# Side-chain replacements in a minibinder against a COQ10 START domain protein

A leucine on a loop of the target marks the centre of this binding site, with side chains from two binder helices gathered around it. The target is a coenzyme Q-binding protein COQ10 START domain-containing protein from the Terrabacteria group, and the binder is a 66-residue miniprotein. All structures and outcomes described here are computed, not measured in the laboratory.

Target sequence: MAEIHKSATIDAPIEKVFDFVDDPANFPRYVPNVERVADVIRTEKRLGDSFRVIYKVLGVTFDEKFKVTAHQRPNRLDSSFEGGMKGTFTWSFAPEGNQTQIKVDIAYTLAGGPIGKAIDAMMLERTNEKTIEHTLQNIQKTLAGGAVSTG

Starting binder sequence: QNFPEGLTLAHFRQLYRIAESLVAEPGVDSDAEARRRLRRKFRANGAPPRFFEFAMGIYRTAKFLQ

A model of the two together, with the target as the first chain:
């Protein structure tokens, strides 16, 4: 089991940050290795929303099915995912003046099979850590100035 | 999931080290140049040619996340 815990301050109001992250169609805009998002299913209450994320890590294409397990706008968005990796992905949001504190908490394991047997777990973990770090930096850059605009 | 036939953990570690050494080199400004240098590194390290495109994938990921 591997865990990732990262945080950043985003120069935008919390509702804007939450809504940007909450739309899976935005993933390719800020997650560096995501090729596309597919099969988006939206529920009326948002619990059980699902989508597939297709991405590459260390030369391997992953196809992960995400399912929303908690949706508490504008503070919390939890998902589980399964595919080449299996785990949980939590976004937490809190206001910080006119800005937003965002936290990402991920827990995962490699699924069994040929990829799980061949991939060095430590190299994958290091790559995933850097990916999330870049993800938060990209959210910062994409949403920069939003807090100034909304006052 | 794209996975080359016959790839072992030892192969993955070898290919990752080769790709990482290429990321560290200055002057690799194009995919074509990266491919040329990776071919030389494959020959120098005795890496199986069938894993060349997989190693390019590792290089691209590592370069992007640098």

In the starting model, binder Phe12 and Tyr16 on helix 1 and binder Ile58 and Thr61 on helix 3 surround that leucine, target Leu58. Helix 1 also meets the target between Ala118 and Met123, while the end of helix 3 reaches target Pro32, Lys130 and His134. Each candidate makes one replacement in the best design so far, initially this sequence, and is compared with it.

## 1. Leucine 9 to valine

Changing leucine 9 to valine is predicted to be binding-neutral. On helix 1, binder Leu9 lies against target Ala118, Ile119 and Asp120, whereas the shorter valine reaches only Ala118. The extra reach appears to contribute little, and the starting design is retained.

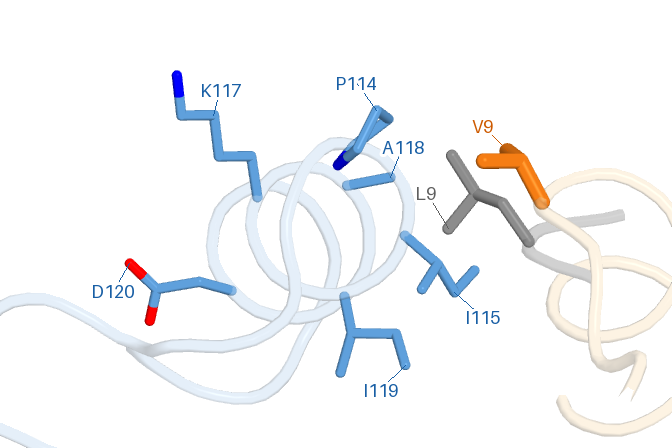
Leucine 9 (gray) to valine (orange), with target Pro114, Ile115, Lys117, Ala118, Ile119 and Asp120 in blue. The close-ups each come from a single predicted structure, whose polar contacts are dashed; some don't hold up in repeat predictions, and the text doesn't count them.

## 2. Leucine 9 to phenylalanine

Bearing the leucine 9 to phenylalanine replacement, the binder is predicted to bind less strongly. This candidate cannot be placed reliably on the target, so its contacts are unknown. A rigid ring may fit poorly where leucine meets the target loop, and leucine stays.

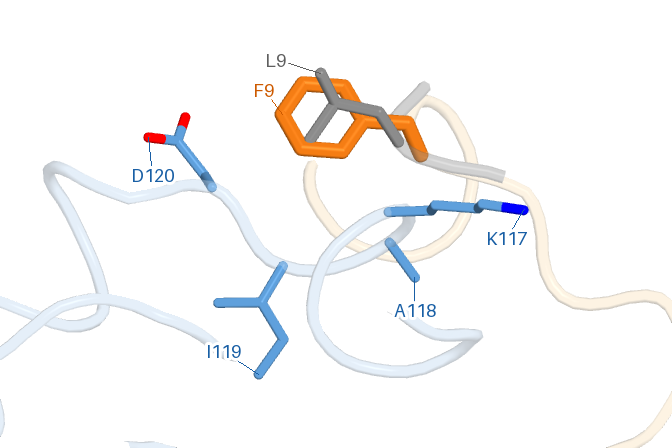
Leucine 9 to phenylalanine, with target Lys117, Ala118, Ile119 and Asp120.

## 3. Glutamate 20 to aspartate

With glutamate 20 changed to aspartate, the modelled complex is likely looser than that of the best design so far. Binder Glu20, on helix 1, has no persistent target contact, and the variant's placement is uncertain. Aspartate keeps the charge on a shorter chain, and the contacts do not explain the loss. Glutamate is kept.

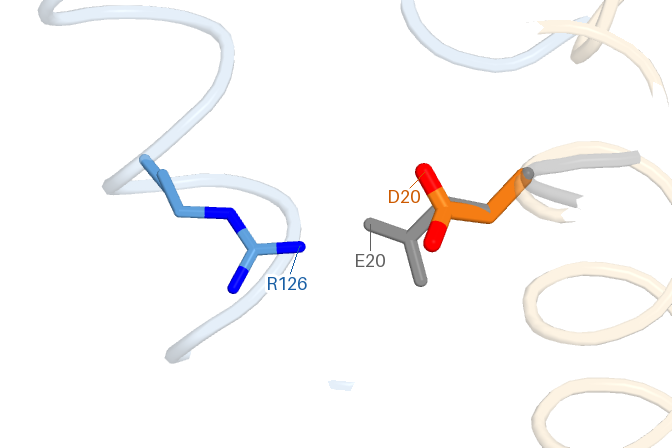
Glutamate 20 to aspartate, with the variant superimposed on the earlier design's pose and target Arg126 shown.

## 4. Alanine 62 to leucine

For the alanine 62 to leucine candidate, the prediction is far better binding. Binder Ala62 on helix 3 makes no lasting contact, but leucine reaches target Leu58. The larger aliphatic side chain probably extends the hydrophobic enclosure of that residue. Although binder Phe3 loses contact with target Pro114, this becomes the best design so far.

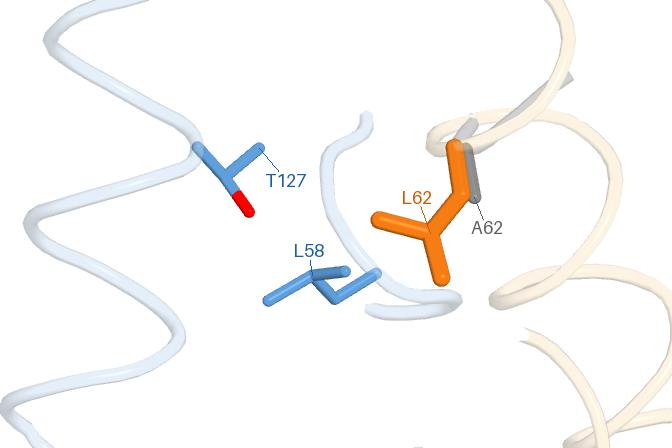
Alanine 62 to leucine, with target Leu58 and Thr127.

## 5. Phenylalanine 3 to isoleucine

Changing phenylalanine 3 to isoleucine is a predicted gain for binding. In the binder's N-terminal loop, Phe3 now touches target Val60, Ile115 and Ala118. Isoleucine exchanges Val60 for Pro114, and binder Leu9 loses target Ala118. A compact, branched side chain may suit this nonpolar patch better, though the contacts alone do not establish why. Ile3 is carried forward with Leu62.

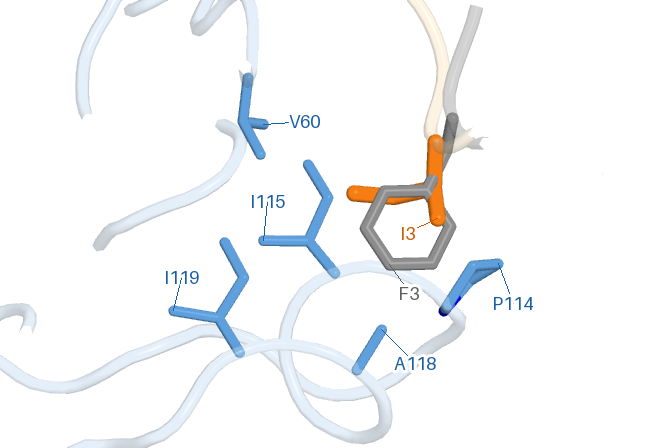
Phenylalanine 3 to isoleucine, with target Val60, Pro114, Ile115, Ala118 and Ile119.

## 6. Glutamine 1 to asparagine

Bearing the glutamine 1 to asparagine replacement, the binder is expected to bind with about the same strength. Binder Gln1 only grazes target Thr61, while the shorter amide rests against target Ile115. A contact at a presumably mobile chain end may be worth little, and the replacement is not adopted.

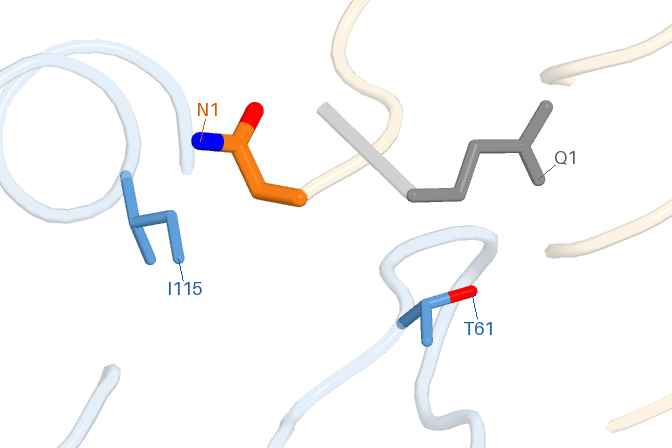
Glutamine 1 to asparagine, with the earlier binder superimposed on the new pose and target Thr61 and Ile115 shown.

## 7. Arginine 13 to methionine

With arginine 13 changed to methionine, predicted binding is much looser than in the best design so far. Binder Arg13 on helix 1 lies against target Asp120 and Met123 and forms a salt bridge with the aspartate. Methionine touches both residues but cannot pair with the charge, and binder Leu62 also loses target Leu58. Packing alone apparently cannot stand in for the ion pair, so arginine stays.

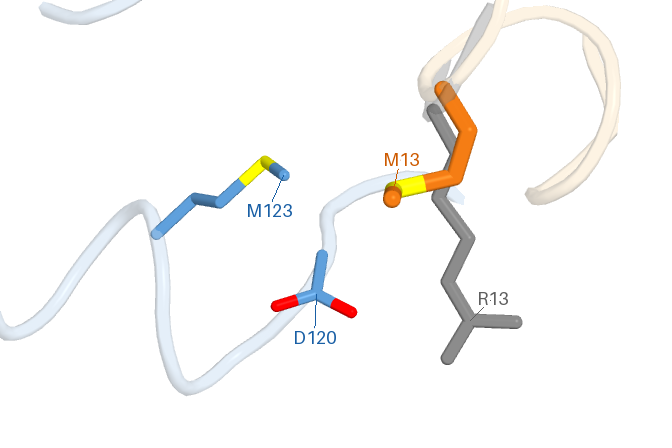
Arginine 13 to methionine, with target Asp120 and Met123.

## 8. Arginine 13 to glycine

For the arginine 13 to glycine candidate, the prediction is worse binding. Glycine gives up both the packing and the salt bridge. Binder Leu9 shifts from target Asp120 toward Lys117 and Ala118, binder Phe12 loses target Ala118, and binder Leu62 loses target Leu58. The result again suggests that the charge pair matters, although the contacts do not explain why glycine costs less than methionine. Arginine is retained.

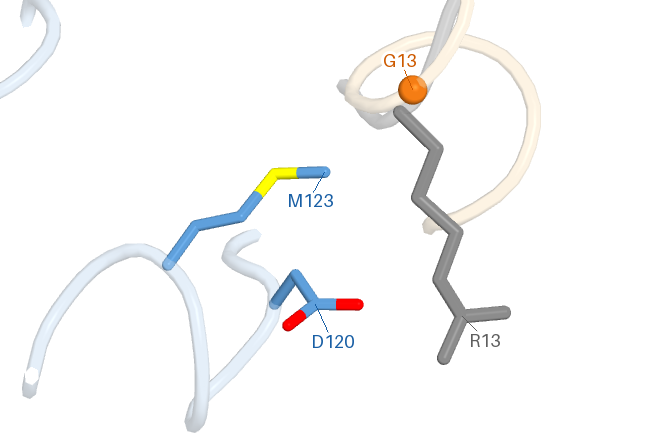
Arginine 13 to glycine, with target Asp120 and Met123.

## 9. Glutamine 66 to isoleucine

Changing glutamine 66 to isoleucine is a predicted loss for binding. The binder's C-terminal glutamine brushes target His134, and isoleucine makes a similarly faint contact with target Lys130. Such marginal contacts do not account for the loss, though a hydrophobic side chain may be ill suited to this peripheral position. Glutamine stays.

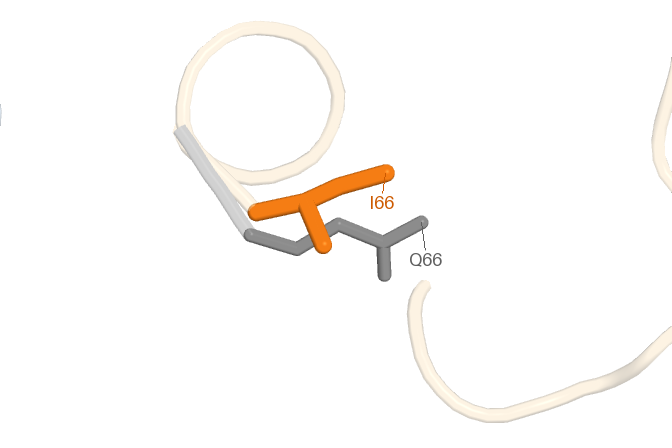
Glutamine 66 to isoleucine, with no target residue near enough to be shown.

## 10. Phenylalanine 54 to aspartate

Bearing the phenylalanine 54 to aspartate replacement, the binder is predicted to bind far less strongly. On helix 3, binder Phe54 covers target Gly59 and Val60, while aspartate holds no stable contact. Glycine leaves its backbone accessible to a flat ring and valine offers a nonpolar surface, so a short, charged side chain is probably a poor match for both. Phenylalanine is kept.

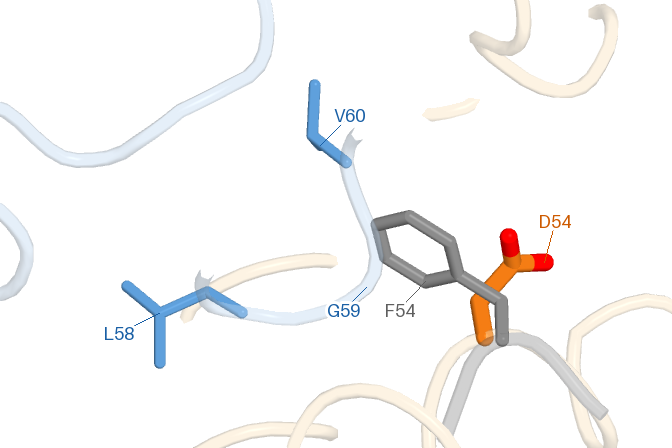
Phenylalanine 54 to aspartate, with target Leu58, Gly59 and Val60.

## 11. Leucine 9 to isoleucine

With leucine 9 changed to isoleucine, computed binding is on par with the best design so far. Binder Leu9 here touches target Ile119 and Asp120, whereas isoleucine meets Lys117 and Ala118 on the same loop. Together with the valine result, this suggests that the position accepts several aliphatic shapes. Leucine remains.

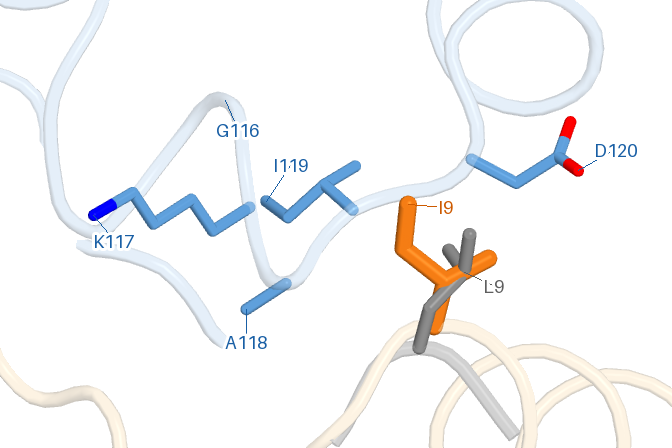
Leucine 9 to isoleucine, with target Gly116, Lys117, Ala118, Ile119 and Asp120.

## 12. Phenylalanine 64 to isoleucine

For the phenylalanine 64 to isoleucine candidate, the prediction is better binding. Binder Phe64 on helix 3 rests on target Pro32, whereas isoleucine only skims Pro32, Asn33 and His134. The neighbouring binder Leu65 gains target Thr131, while binder Ile3 loses target Ile115. The benefit may be indirect, with the smaller side chain letting Leu65 settle against the target helix. Ile64 joins Ile3 and Leu62 in the best design so far.

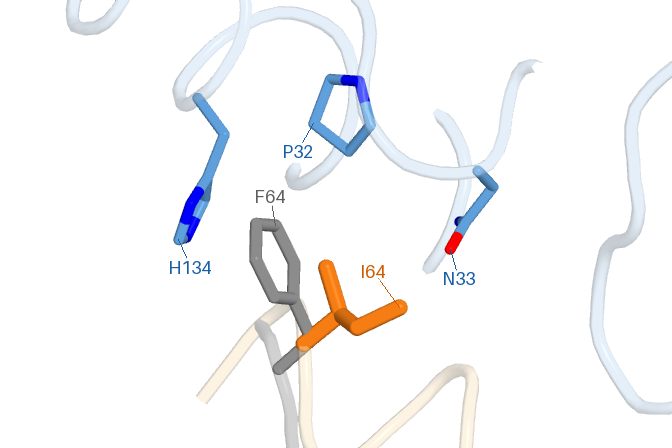
Phenylalanine 64 to isoleucine, with target Pro32, Asn33 and His134.

## 13. Glutamine 1 to asparagine

Changing glutamine 1 to asparagine, now in the Ile64 background, is predicted to be binding-neutral. Either side chain touches target Ile115. Binder Asn2 gains a hydrogen bond to the backbone of target Gly59 and a contact with Val60, and binder Ile3 reaches target Pro114. These added loop contacts bring no evident advantage, so glutamine stays.

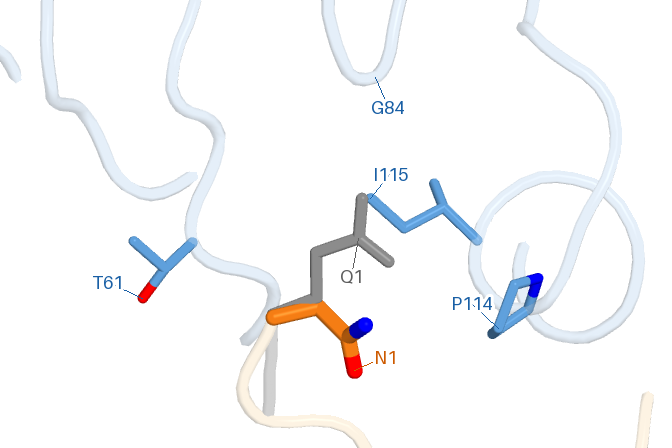
Glutamine 1 to asparagine, with target Thr61, Gly84, Pro114 and Ile115.

## 14. Leucine 9 to phenylalanine

Bearing the leucine 9 to phenylalanine replacement, the current binder is expected to bind less strongly. The ring keeps leucine's contacts with target Ile119 and Asp120, and binder Ile3 regains target Ile115. However, binder Arg13 loses its packing against target Asp120. The bulkier residue may disturb this neighbour one helical turn away, which would also fit the earlier phenylalanine result. Leucine is retained.

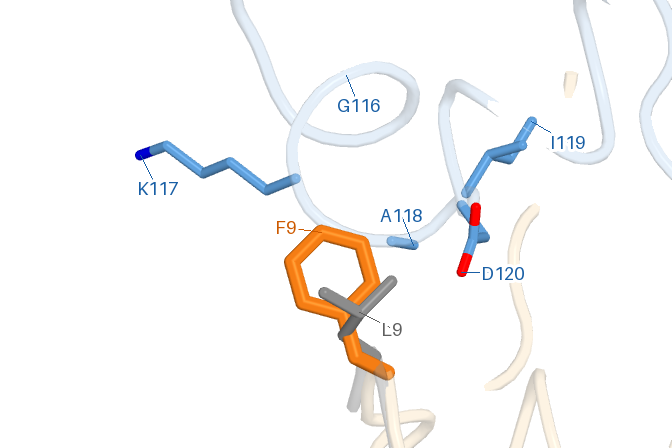
Leucine 9 to phenylalanine, with target Gly116, Lys117, Ala118, Ile119 and Asp120.

## 15. Glutamine 66 to glutamate

With glutamine 66 changed to glutamate, modelled binding is about level with the best design so far. Both residues make only glancing contact with target His134, and binder Ile3 picks up target Ile115. Taken with the isoleucine result, this suggests that the terminus prefers a polar residue, whether neutral or acidic. The replacement is not carried forward.

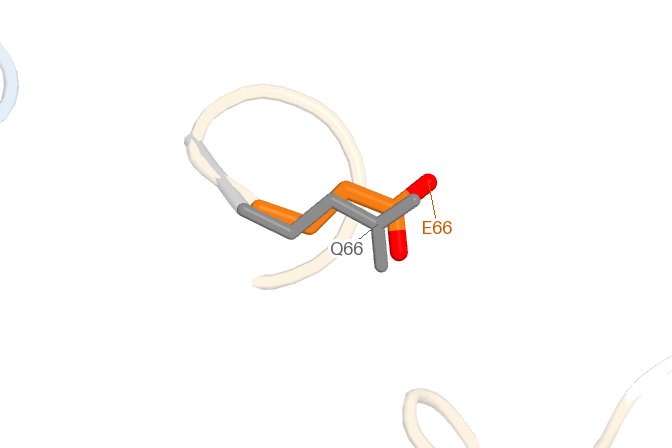
Glutamine 66 to glutamate, with no target residue near enough to be shown.

## 16. Phenylalanine 12 to lysine

For the phenylalanine 12 to lysine candidate, the prediction is worse binding. Binder Phe12 on helix 1 sits among target Leu58, Ala118, Ile119, Asp120 and Met123, whereas lysine offers only a hydrogen bond to the backbone of target Lys117. Binder Ile3, Leu9 and Arg13 also lose packing against target Val60, Ile119 and Asp120, respectively. New hydrogen bonds from binder Gln1 and Tyr16 to the target backbone at Thr61 and Asp120 apparently cannot make up for the ring's absence from this largely hydrophobic site. Phenylalanine stays.

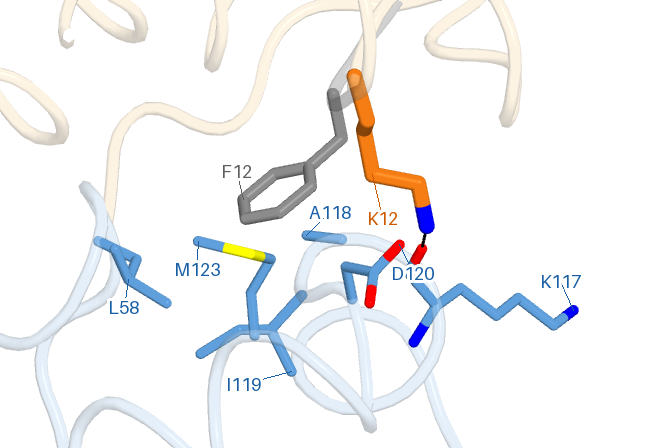
Phenylalanine 12 to lysine, with target Leu58, Lys117, Ala118, Ile119, Asp120 and Met123.

## 17. Leucine 65 to lysine

Changing leucine 65 to lysine is a large predicted loss for binding. At the end of helix 3, binder Leu65 nestles against target Pro32, Thr127, Lys130, Thr131 and His134, and its backbone forms a hydrogen bond with that histidine. Lysine maintains none of these interactions. Burying a positive charge beside target Lys130 is probably unfavorable, and leucine is kept.

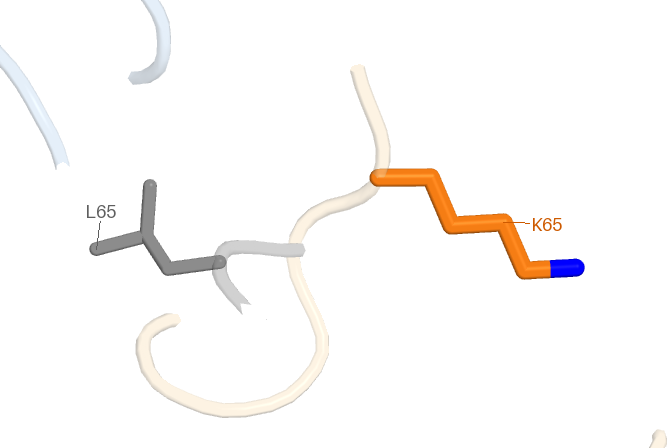
Leucine 65 to lysine, with the earlier binder superimposed on the new pose and no target residue near enough to be shown.

## 18. Alanine 44 to glutamate

Bearing the alanine 44 to glutamate replacement, the binder is predicted to bind with essentially unchanged strength. The position lies on binder helix 2, and neither side chain engages the target consistently, which probably explains why the added charge is tolerated. Alanine remains.

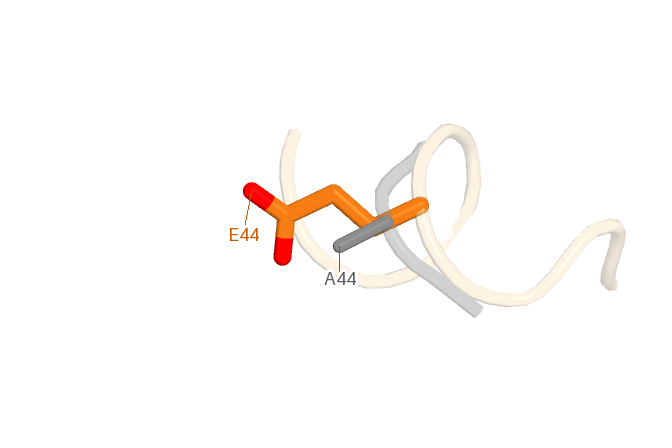
Alanine 44 to glutamate, with no target residue near enough to be shown.

## The best design and what the target favors

The best design overall combines phenylalanine 3 to isoleucine, alanine 62 to leucine and phenylalanine 64 to isoleucine. It is predicted to bind far better than the starting design, and its interface is modelled with confidence.

Final binder sequence: QNIPEGLTLAHFRQLYRIAESLVAEPGVDSDAEARRRLRRKFRANGAPPRFFEFAMGIYRTLKILQ

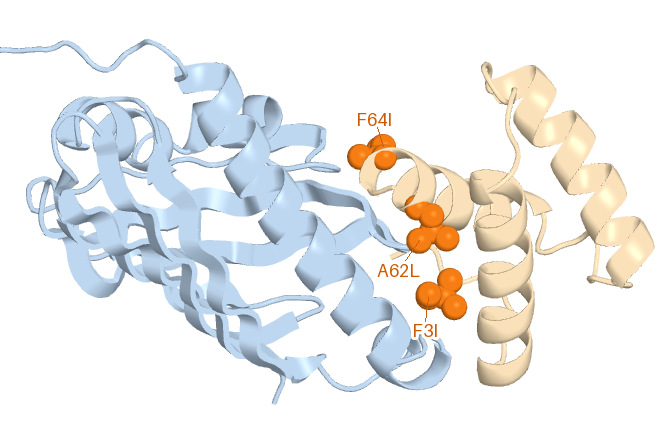
The whole final complex, with the target in pale blue, the binder in pale orange and the side chains that differ from the start as orange spheres.

The predictions favor a largely hydrophobic enclosure of target Leu58, built from binder Phe12, Tyr16, Ile58, Thr61 and Leu62, with the threonine also hydrogen-bonding to the target leucine's backbone. Within it, they favor an aromatic ring at binder position 12 and the reach of leucine at position 62. Around this centre, they favor phenylalanine at binder position 54 over target Gly59 and Val60, arginine at position 13 paired with target Asp120, and leucine at position 65 against the target helix bearing Lys130 and His134.

At binder positions 3, 9 and 64, branched aliphatic side chains fare better in the models than phenylalanine. The predictions argue against introducing charge at positions 12, 54 and 65, removing it at position 13, shortening binder Glu20, or placing isoleucine at the C-terminus. The replacements examined at binder positions 1 and 44 leave computed binding about the same, even where they add contacts.